# Reshaping a nanobody against a transposase

A tyrosine stood out at this site, its broad ring and hydroxyl set in a helix right beside an aspartate. It belonged to our target, a transposase from Bacillota, or possibly just one domain of that protein. The binder was a nanobody, whose three variable loops are called CDR1, CDR2 and CDR3.

The target sequence: MAKYSPEFKLHVVNEYLQGTLGYRLLAKKYQMSSPSPIKDWVRQYDQNGKSGLEPKENQGYTGEFKLNVLNSMKAPGASYSQTAIHFGISETGTIANWNAILLKEGGRGII

The starting nanobody: QVQLQESGGGLVQAGGSLTLSCAVSGLTFSNSIIGWFRQAPGKEREFVAAINGDIDTTYYTDSVKGRFTISRDNAKNTVFLQMNSLKPEDTAVYYCAAIGRGRYLRVRDEGSYGYWGQGTQVTVSS

A model of the two together, with the target as the first chain:
């Protein structure tokens, strides 16, 4: 489970956009031990808008990357956990979701 | 080629109303932050209002809160600034602007805005 909800991240980013508080003071206001997450959220928002603050499994991996990951699952002994570690994917549920989409909709659904 | 074109400026008596429009093209309008700035003669350009369509949030400078309302029409790619209870101090050239990517995301800071219109004159007579 993500430490911060997308809704909380967006709230903090919107307050940053207001321009009244910097990263350090925002972290202090919300009792965070570091401003680094807020800096990341602002960067992610700048790049992808609101969707950039959602869990990684909902963010844009390329269709080619997703297919490469799923192809590696065809190997004997493959698991979602080992595959996630190999490809640097933080959550195994991401791969399981891609596989479910592939089975229902084919490659068009995961591109 | 982002383009912003203001309209709706003019002469109005104190206490009156005007609506400014900003037609936006060349951007993904639905997730853009669009703002209004104004510059009175001999003064620096200042923030007036902005709208973030991505999160449906509006921002105002203190001197216009309660009098000005910013809104948007996604079907027309247009942002509106409704100005009520106008005062002589509101006399200025009003500029529409859009935030540019890779800049500081400070809605009130003109340095965050990468695209600007030509401006429309608003004159409020006493």
């Amino acid at each position: 489970m993500a430490k911060y909800s997308p809704e909380f991240k967006l709230h903090v980013v919107n307050e940053y956009l207001q321009g009244t508080l910097g990263y350090r003071l925002l972290a202090k206001k919300y009792q965070m031990s570091s401003p680094s997450p807020i800096k990341d959220w602002v960067r992610q928002y700048d790049q992808n808008g609101k969707s950039g603050l959602e869990p990684k499994e909902n963010q844009g991996y390329t269709g080619e990357f997703k297919l490469n990951v799923l192809n590696s699952m065809k190997a004997p002994g493959a698991s979602y956990s080992q595959t996630a570690i190999h490809f640097g994917i933080s959550e195994t549920g991401t791969i399981a979701n891609w596989n479910a989409i592939l089975l229902k909709e084919g490659g068009r659904g995961i591109i | 080629q982002v383009q912003l074109q203001e309209s709706g400026g003019g002469l109005v008596q104190a206490g009156g109303s005007l609506t400014l429009s900003c037609a936006v093209s060349g951007l993904t309008f639905s997730n853009s932050i669009i703002g209004w700035f104004r510059q009175a003669p001999g003064k620096e350009r200042e923030f007036v209002a902005a709208i973030n369509g991505d999160i449906d949030t509006t921002y105002y400078t203190d001197s216009v809160k309660g009098r000005f309302t910013i809104s948007r029409d996604n079907a027309k790619n247009t942002v509106f600034l409704q100005m009520n209870s106008l005062k002589p101090e509101d006399t200025a050239v009003y500029y529409c602007a859009a935030i540019g990517r890779g800049r500081y995301l400070r809605v009130r800071d003109e340095g965050s805005y990468g695209y600007w219109g030509q401006g429309t004159q608003v004159t409020v007579s006493s």

Every structure and every change in binding here was a computational prediction, and none was observed in an experiment. Residues are numbered sequentially along each chain, not by an antibody scheme. Each variant was built on the best design so far, which we will call the baseline.

## Tyr59→His + Leu105→Phe + Arg106→Ser

Against the target, Tyr59→His + Leu105→Phe + Arg106→Ser made for a worse predicted binder. The replacements shrank a ring in CDR2, added one in CDR3 and removed a long, positive side chain beside it. Neither the start nor this variant had a reliable placement on the target, so we had no contacts to compare and kept the start.

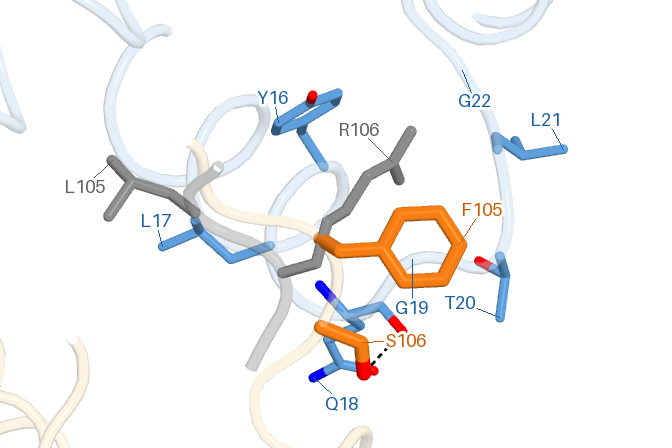
Arg106→Ser and Leu105→Phe near target residues Tyr16 to Gly22, with old side chains gray, new ones orange and the target's residues blue. Only one of the repeated predictions is pictured each time, with dashes for its possible hydrogen bonds; the discussion ignores those that don't recur across predictions.

## Asp54→Arg

Relative to the baseline, Asp54→Arg made the nanobody a poorer binder in the model. A short, negative side chain in CDR2 became long and positive. With the binding position uncertain both before and after, we could not tell whether charge or size mattered.

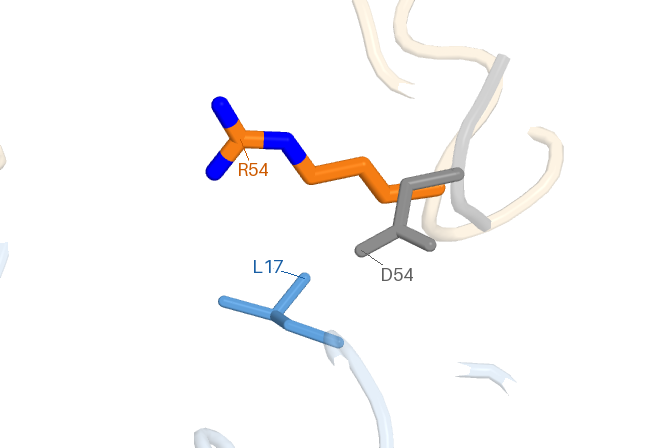
Asp54→Arg near target Leu17, with the old binder laid onto the new pose.

## Tyr59→Leu

It seemed that Tyr59→Leu left predicted affinity higher. Now the nanobody had a credible position on the target, with Leu59 of CDR2 resting against the target's helical Gln18. A compact, nonpolar side chain may have fitted along that glutamine more easily than a tyrosine ring did. This variant became the baseline.

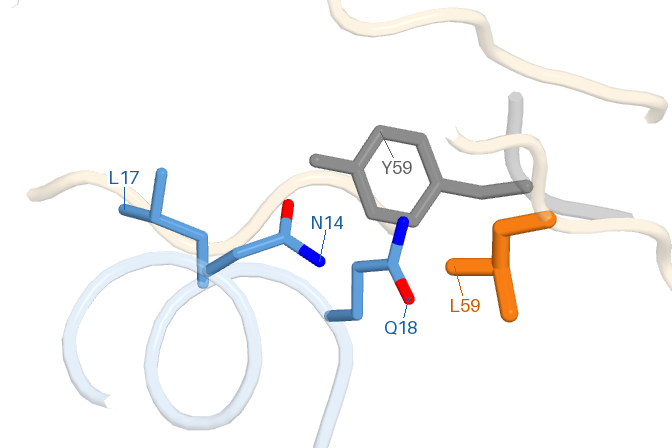
Tyr59→Leu beside target Asn14, Leu17 and Gln18.

## Gly102→Val

Against the baseline, Gly102→Val likely lost on binding, by the model's estimate. The backbone of Gly102, in CDR3, had been hydrogen-bonded to the target's Asp46, and with valine the complex became uncertain. Glycine permits close approaches and backbone angles that a branched residue resists, and either could have mattered.

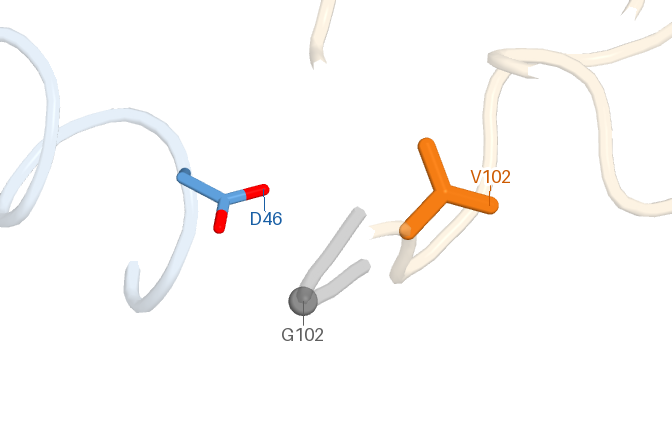
Gly102→Val at target Asp46, with the variant laid onto the earlier pose.

## Arg101→Lys + Gly102→Ala + Leu105→Tyr

Arg101→Lys + Gly102→Ala + Leu105→Tyr made for a far worse binder in the prediction. All three CDR3 positions had been touching the target: Arg101 bonded to the backbone of Gln47, Gly102 bonded to Asp46, and Leu105 lay against Leu17 and Asp46. No dependable arrangement survived. Losing the glycine was again a suspect, but the three replacements could not be separated.

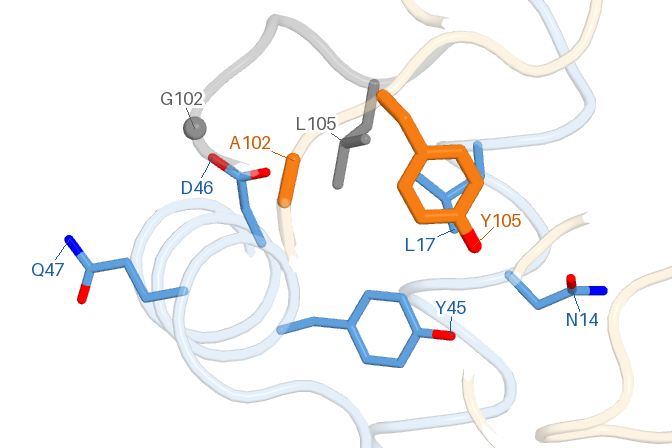
Leu105→Tyr and Gly102→Ala near target Leu17, Tyr45, Asp46 and Gln47, overlaid on the earlier pose.

## Asp54→Phe

Compared with the baseline, Asp54→Phe made the nanobody a much poorer predicted binder. The binder's Asp54 had hydrogen-bonded to Tyr45, the target tyrosine we began with, and nestled against both it and Lys50. With phenylalanine, the model could no longer place the nanobody with confidence. A small carboxylate suits a spot between a hydroxyl and a positive lysine, which would explain why neither this ring nor the earlier arginine could stand in for it.

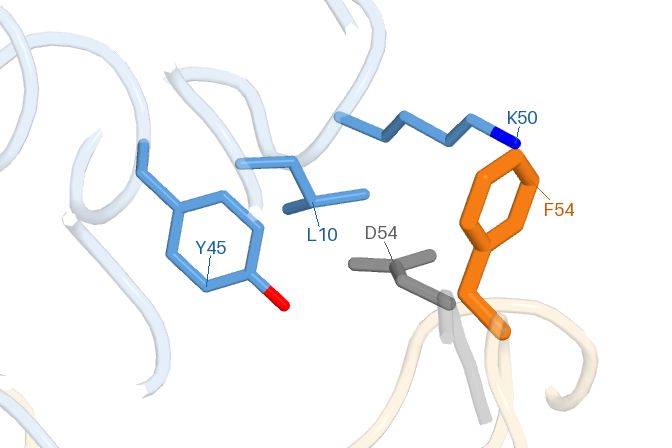
Asp54→Phe among target Leu10, Tyr45 and Lys50, overlaid on the earlier pose.

## Arg103→His

Arg103→His appeared to leave computed affinity about where it was. Both arginine and histidine at this CDR3 position only grazed the target's Asp46, while elsewhere the backbone of the binder's Asp54 gained a hydrogen bond to Lys50. Despite the acid nearby, the arginine's charge apparently contributed little. The baseline stayed as it was.

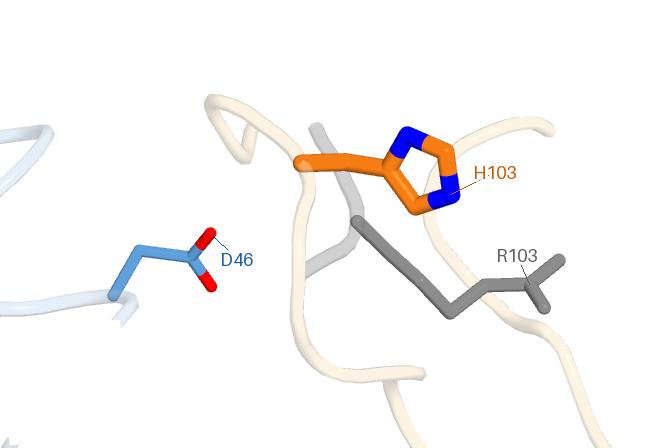
Arg103→His next to target Asp46.

## Asp54→Tyr + Thr57→Gln + Tyr104→Ala

Against the baseline, Asp54→Tyr + Thr57→Gln + Tyr104→Ala was predicted to lose heavily on binding. In CDR2, Asp54 had held the target's Tyr45 and Lys50, and Thr57 had hydrogen-bonded to Asn14 and Gln18; Tyr104 in CDR3 had no lasting contact. The variant had no trustworthy placement. Another ring at position 54 fitted the phenylalanine result, although the other replacements may have contributed.

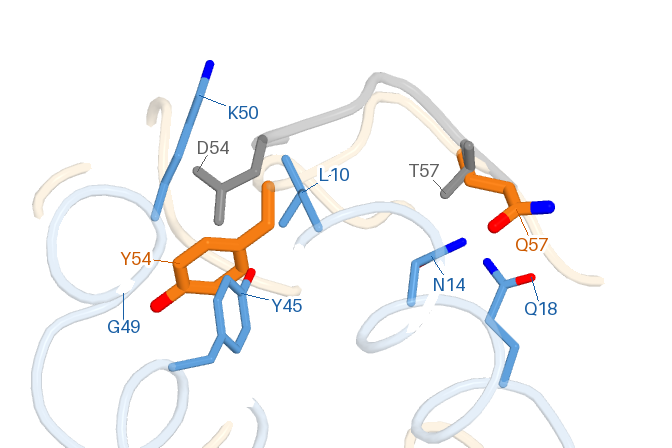
Asp54→Tyr and Thr57→Gln near target Asn14, Gln18, Tyr45 and Lys50, overlaid on the earlier pose.

## Tyr104→Ile

Against the target, Tyr104→Ile made for a better binder in the model. The tyrosine had found no consistent partner, whereas isoleucine lightly brushed the target's Tyr16. So faint a contact hardly explained the gain, and the smaller, branched residue may instead have helped CDR3 settle. Ile104 joined Leu59 in the baseline.

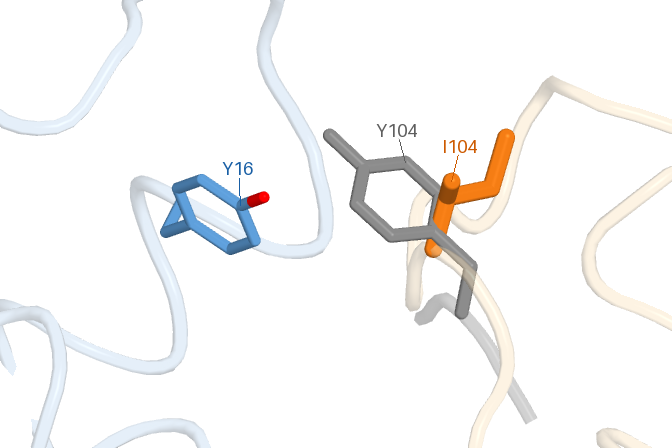
Tyr104→Ile beside target Tyr16.

## Ile33→Leu + Asn52→Arg + Thr57→Pro

Relative to the baseline, Ile33→Leu + Asn52→Arg + Thr57→Pro made the nanobody a far poorer predicted binder. Ile33 in CDR1 had just reached the target's Leu17, while Asn52 and Thr57 in CDR2 had hydrogen-bonded to Tyr45 and Gln18, respectively. Afterwards the binding position was unresolved. Arginine is much longer than asparagine, and proline lacks threonine's hydroxyl and constrains the backbone, so there were several plausible causes.

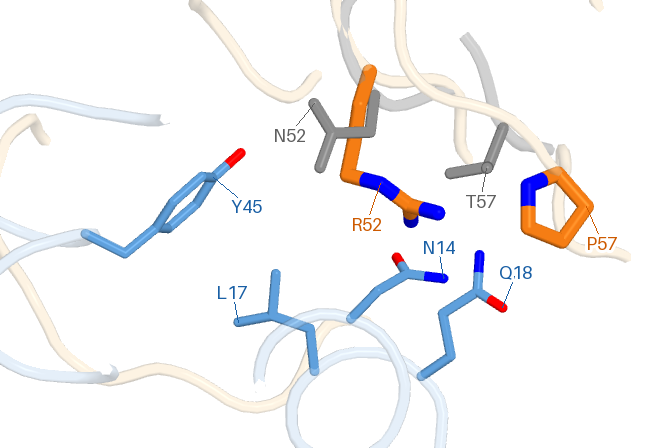
Thr57→Pro and Asn52→Arg near target Asn14, Leu17, Gln18 and Tyr45, overlaid on the earlier pose.

## Thr57→Asn + Ile104→Thr + Gly114→Ala

It seemed that Thr57→Asn + Ile104→Thr + Gly114→Ala left predicted affinity roughly unchanged. Binder position 57 switched its hydrogen bond from the target's Gln18 to Asn14, and Thr104 bonded through its backbone to Tyr16, which isoleucine had only brushed. Position 114 in CDR3 had no steady contact either way, and the binder's Arg101 picked up a bond to the backbone of Gln47. These new bonds brought no net benefit, and nothing was carried forward.

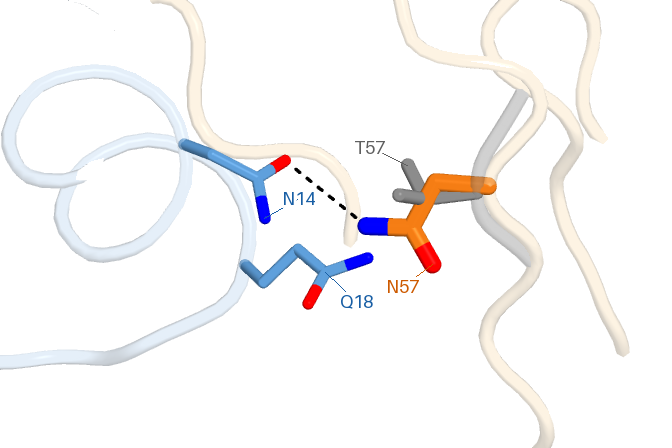
Thr57→Asn facing target Asn14 and Gln18.

## Ile33→Val

Ile33→Val likely lost to the baseline on computed binding. Trimming one carbon removed this CDR1 residue's light touch on the target's Leu17. The binder's Asp54 and Arg108 also lost their hydrogen bonds to the backbones of Lys50 and Gln18, respectively. That wider effect suggested that isoleucine helped support the neighboring loops.

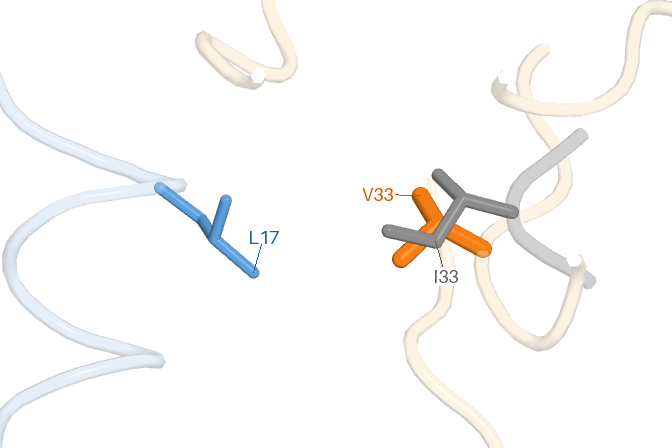
Ile33→Val near target Leu17.

## Thr57→Asn

Taken alone, Thr57→Asn made for a worse predicted binder. Asparagine hydrogen-bonded to the target's Gln18 just as threonine had, so the contacts did not account for the decline. We kept threonine for the next variant.

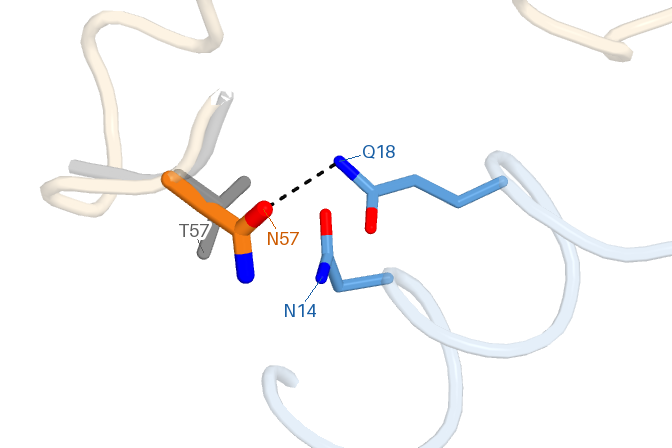
Thr57→Asn at target Asn14 and Gln18, with the old binder laid onto the new pose.

## Phe29→Leu

Relative to the baseline, Phe29→Leu gave an essentially equivalent binder in the model. Neither side chain at this CDR1 position made sustained contact with the target. One hydrophobic residue apparently served as well as the other, and the baseline did not change.

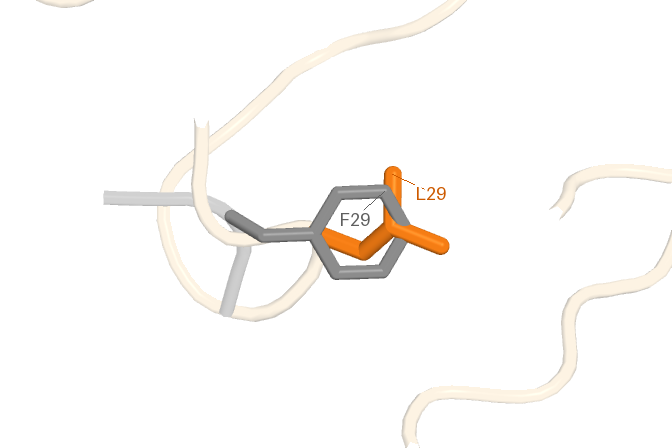
Phe29→Leu, with no target residue close enough to be drawn.

## Arg101→Gln

Arg101→Gln appeared to leave predicted affinity lower. Arginine had leaned on the target's Asp46, whereas glutamine lay against Gln47 and hydrogen-bonded to its backbone. Meanwhile the binder's Asp54 lost its bond to the backbone of Lys50. A new hydrogen bond was thus not enough, perhaps because it cost a positive charge near an acidic residue.

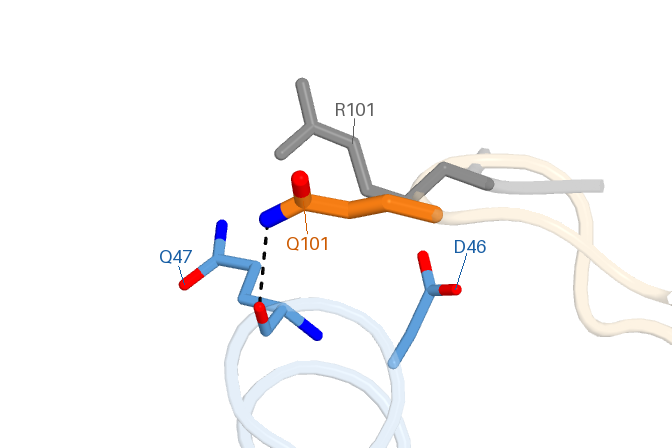
Arg101→Gln beside target Asp46 and Gln47.

## Arg106→His

Against the baseline, Arg106→His lost on predicted binding by a wide margin. Arg106 in CDR3 had hydrogen-bonded to the target's backbone at Tyr16, Gly19, Thr20 and Leu21, where a helix gives way to a loop, and had pressed against Tyr16 and Thr20. With histidine there was no convincing complex. Backbone carbonyls at the end of a helix suit arginine's broad, positive fan of donors, which a short, mostly neutral ring presumably could not imitate.

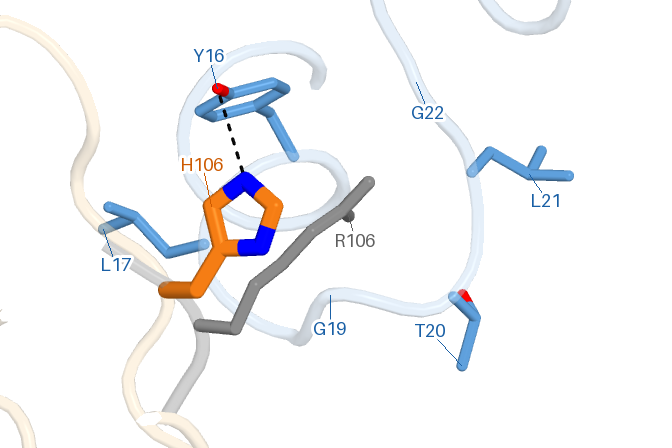
Arg106→His near target Tyr16, Gly19, Thr20 and Leu21.

## Thr57→Arg + Gly100→Ala + Arg106→Lys

Against the target, Thr57→Arg + Gly100→Ala + Arg106→Lys made for a much worse binder in the model. Lys106 still bonded to the target's backbone at Tyr16, Gly19 and Leu21, but lost Thr20. Arg57 merely skimmed Asn14 and Gln18, giving up threonine's hydrogen bond, while Ala100 in CDR3 grazed Asp46 as glycine had.

The loop also seemed to shift, since the binder's Ile104 took over from Leu105 against Leu17 and Asp46. Keeping a positive charge at 106 did not preserve the interface, though we could not blame lysine alone.

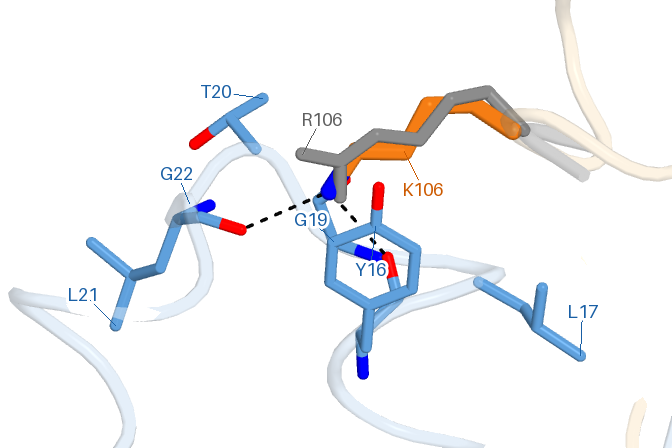
Arg106→Lys near target Tyr16, Gly19, Thr20 and Leu21.

## Phe29→Leu + Thr57→Asn + Gly114→Ala

Relative to the baseline, Phe29→Leu + Thr57→Asn + Gly114→Ala made the nanobody a better predicted binder. Asn57 now hydrogen-bonded to both Asn14 and Gln18 on the target, where threonine had reached only Gln18. The backbones of the binder's Asp54 and Thr58 gained bonds to Lys50 and Gln18, respectively, and Arg101 bonded to the backbone of Gln47.

Neither Leu29 nor Ala114 had a steady contact. Remember that Asn57 alone had been unfavorable and Leu29 alone neutral, while Ala114 was never tried alone. The replacements may have adjusted the loops together, but none could take the credit by itself. All three entered the baseline.

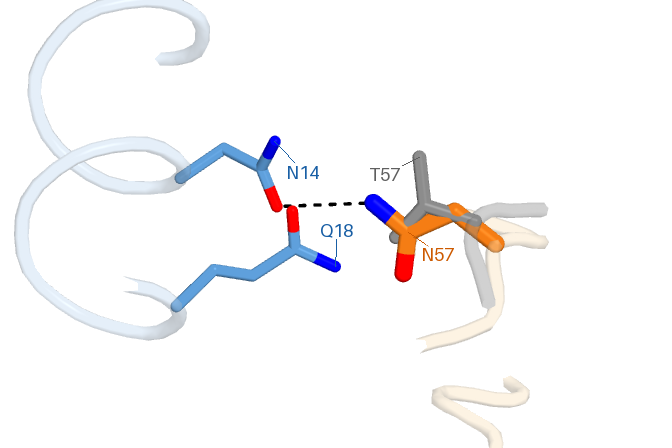
Thr57→Asn between target Asn14 and Gln18.

## Leu105→Phe

It seemed that Leu105→Phe left computed affinity lower. Leucine had sat snugly against the target's Leu17 and Asp46, but phenylalanine only brushed Tyr16 and Leu17. The backbone of the binder's Arg103 gained a bond to Asp46, while the Asp54 backbone bond to Lys50 and the Arg101 bond to Gln47 disappeared. The ring probably fitted this space poorly, consistent with both earlier variants that put an aromatic residue here. Leucine stayed.

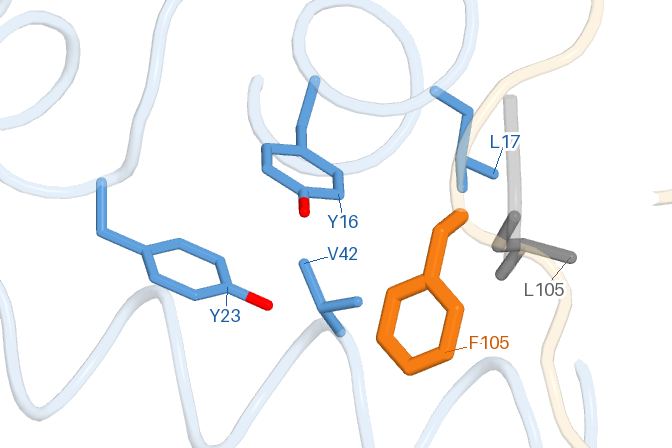
Leu105→Phe among target Tyr16, Leu17, Tyr23 and Val42, with the old binder laid onto the new pose.

## The resulting design

The best design overall carried Phe29→Leu + Thr57→Asn + Tyr59→Leu + Tyr104→Ile + Gly114→Ala. It was predicted to bind far better than the start, although confidence in its interface was only moderate.

Its sequence: QVQLQESGGGLVQAGGSLTLSCAVSGLTLSNSIIGWFRQAPGKEREFVAAINGDIDNTLYTDSVKGRFTISRDNAKNTVFLQMNSLKPEDTAVYYCAAIGRGRILRVRDEGSYAYWGQGTQVTVSS

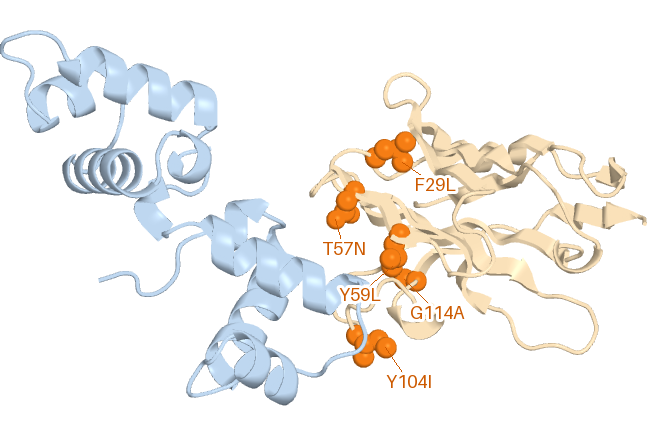
The whole final complex, with the target pale blue, the binder pale orange and the side chains that differ from the start as orange spheres.

## What this target wanted

The predictions favored an interface carried by CDR2 and CDR3. In CDR2, they favored short, polar side chains at the target's Tyr45: Asn52, and especially Asp54, which also engaged Lys50. The binder's Ile55, never varied, lay against Leu10, Asn14 and Tyr45. Leu59 supplied compact packing on Gln18, and position 57 suited a small hydrogen-bonding residue, with asparagine preferred only alongside Leu29 and Ala114.

In CDR3, they favored Arg106 for the target's backbone around Tyr16 and Gly19 to Leu21, Leu105 against Leu17 and Asp46, and Gly102 and Arg101 at Asp46 and Gln47. The binder's Val107 and Arg108, also never varied, bonded to the backbones of Leu17 and Gln18. At the edge of the interface, isoleucine was preferred to tyrosine at binder position 104 and to valine at 33.

The predictions argued against rings at binder positions 54 and 105, reversing the charge at 54, adding a side chain at 102, and giving up the arginines at 101 and 106. An extra hydrogen bond did not by itself signal better predicted binding, so each one had to be weighed against what the rest of the interface lost.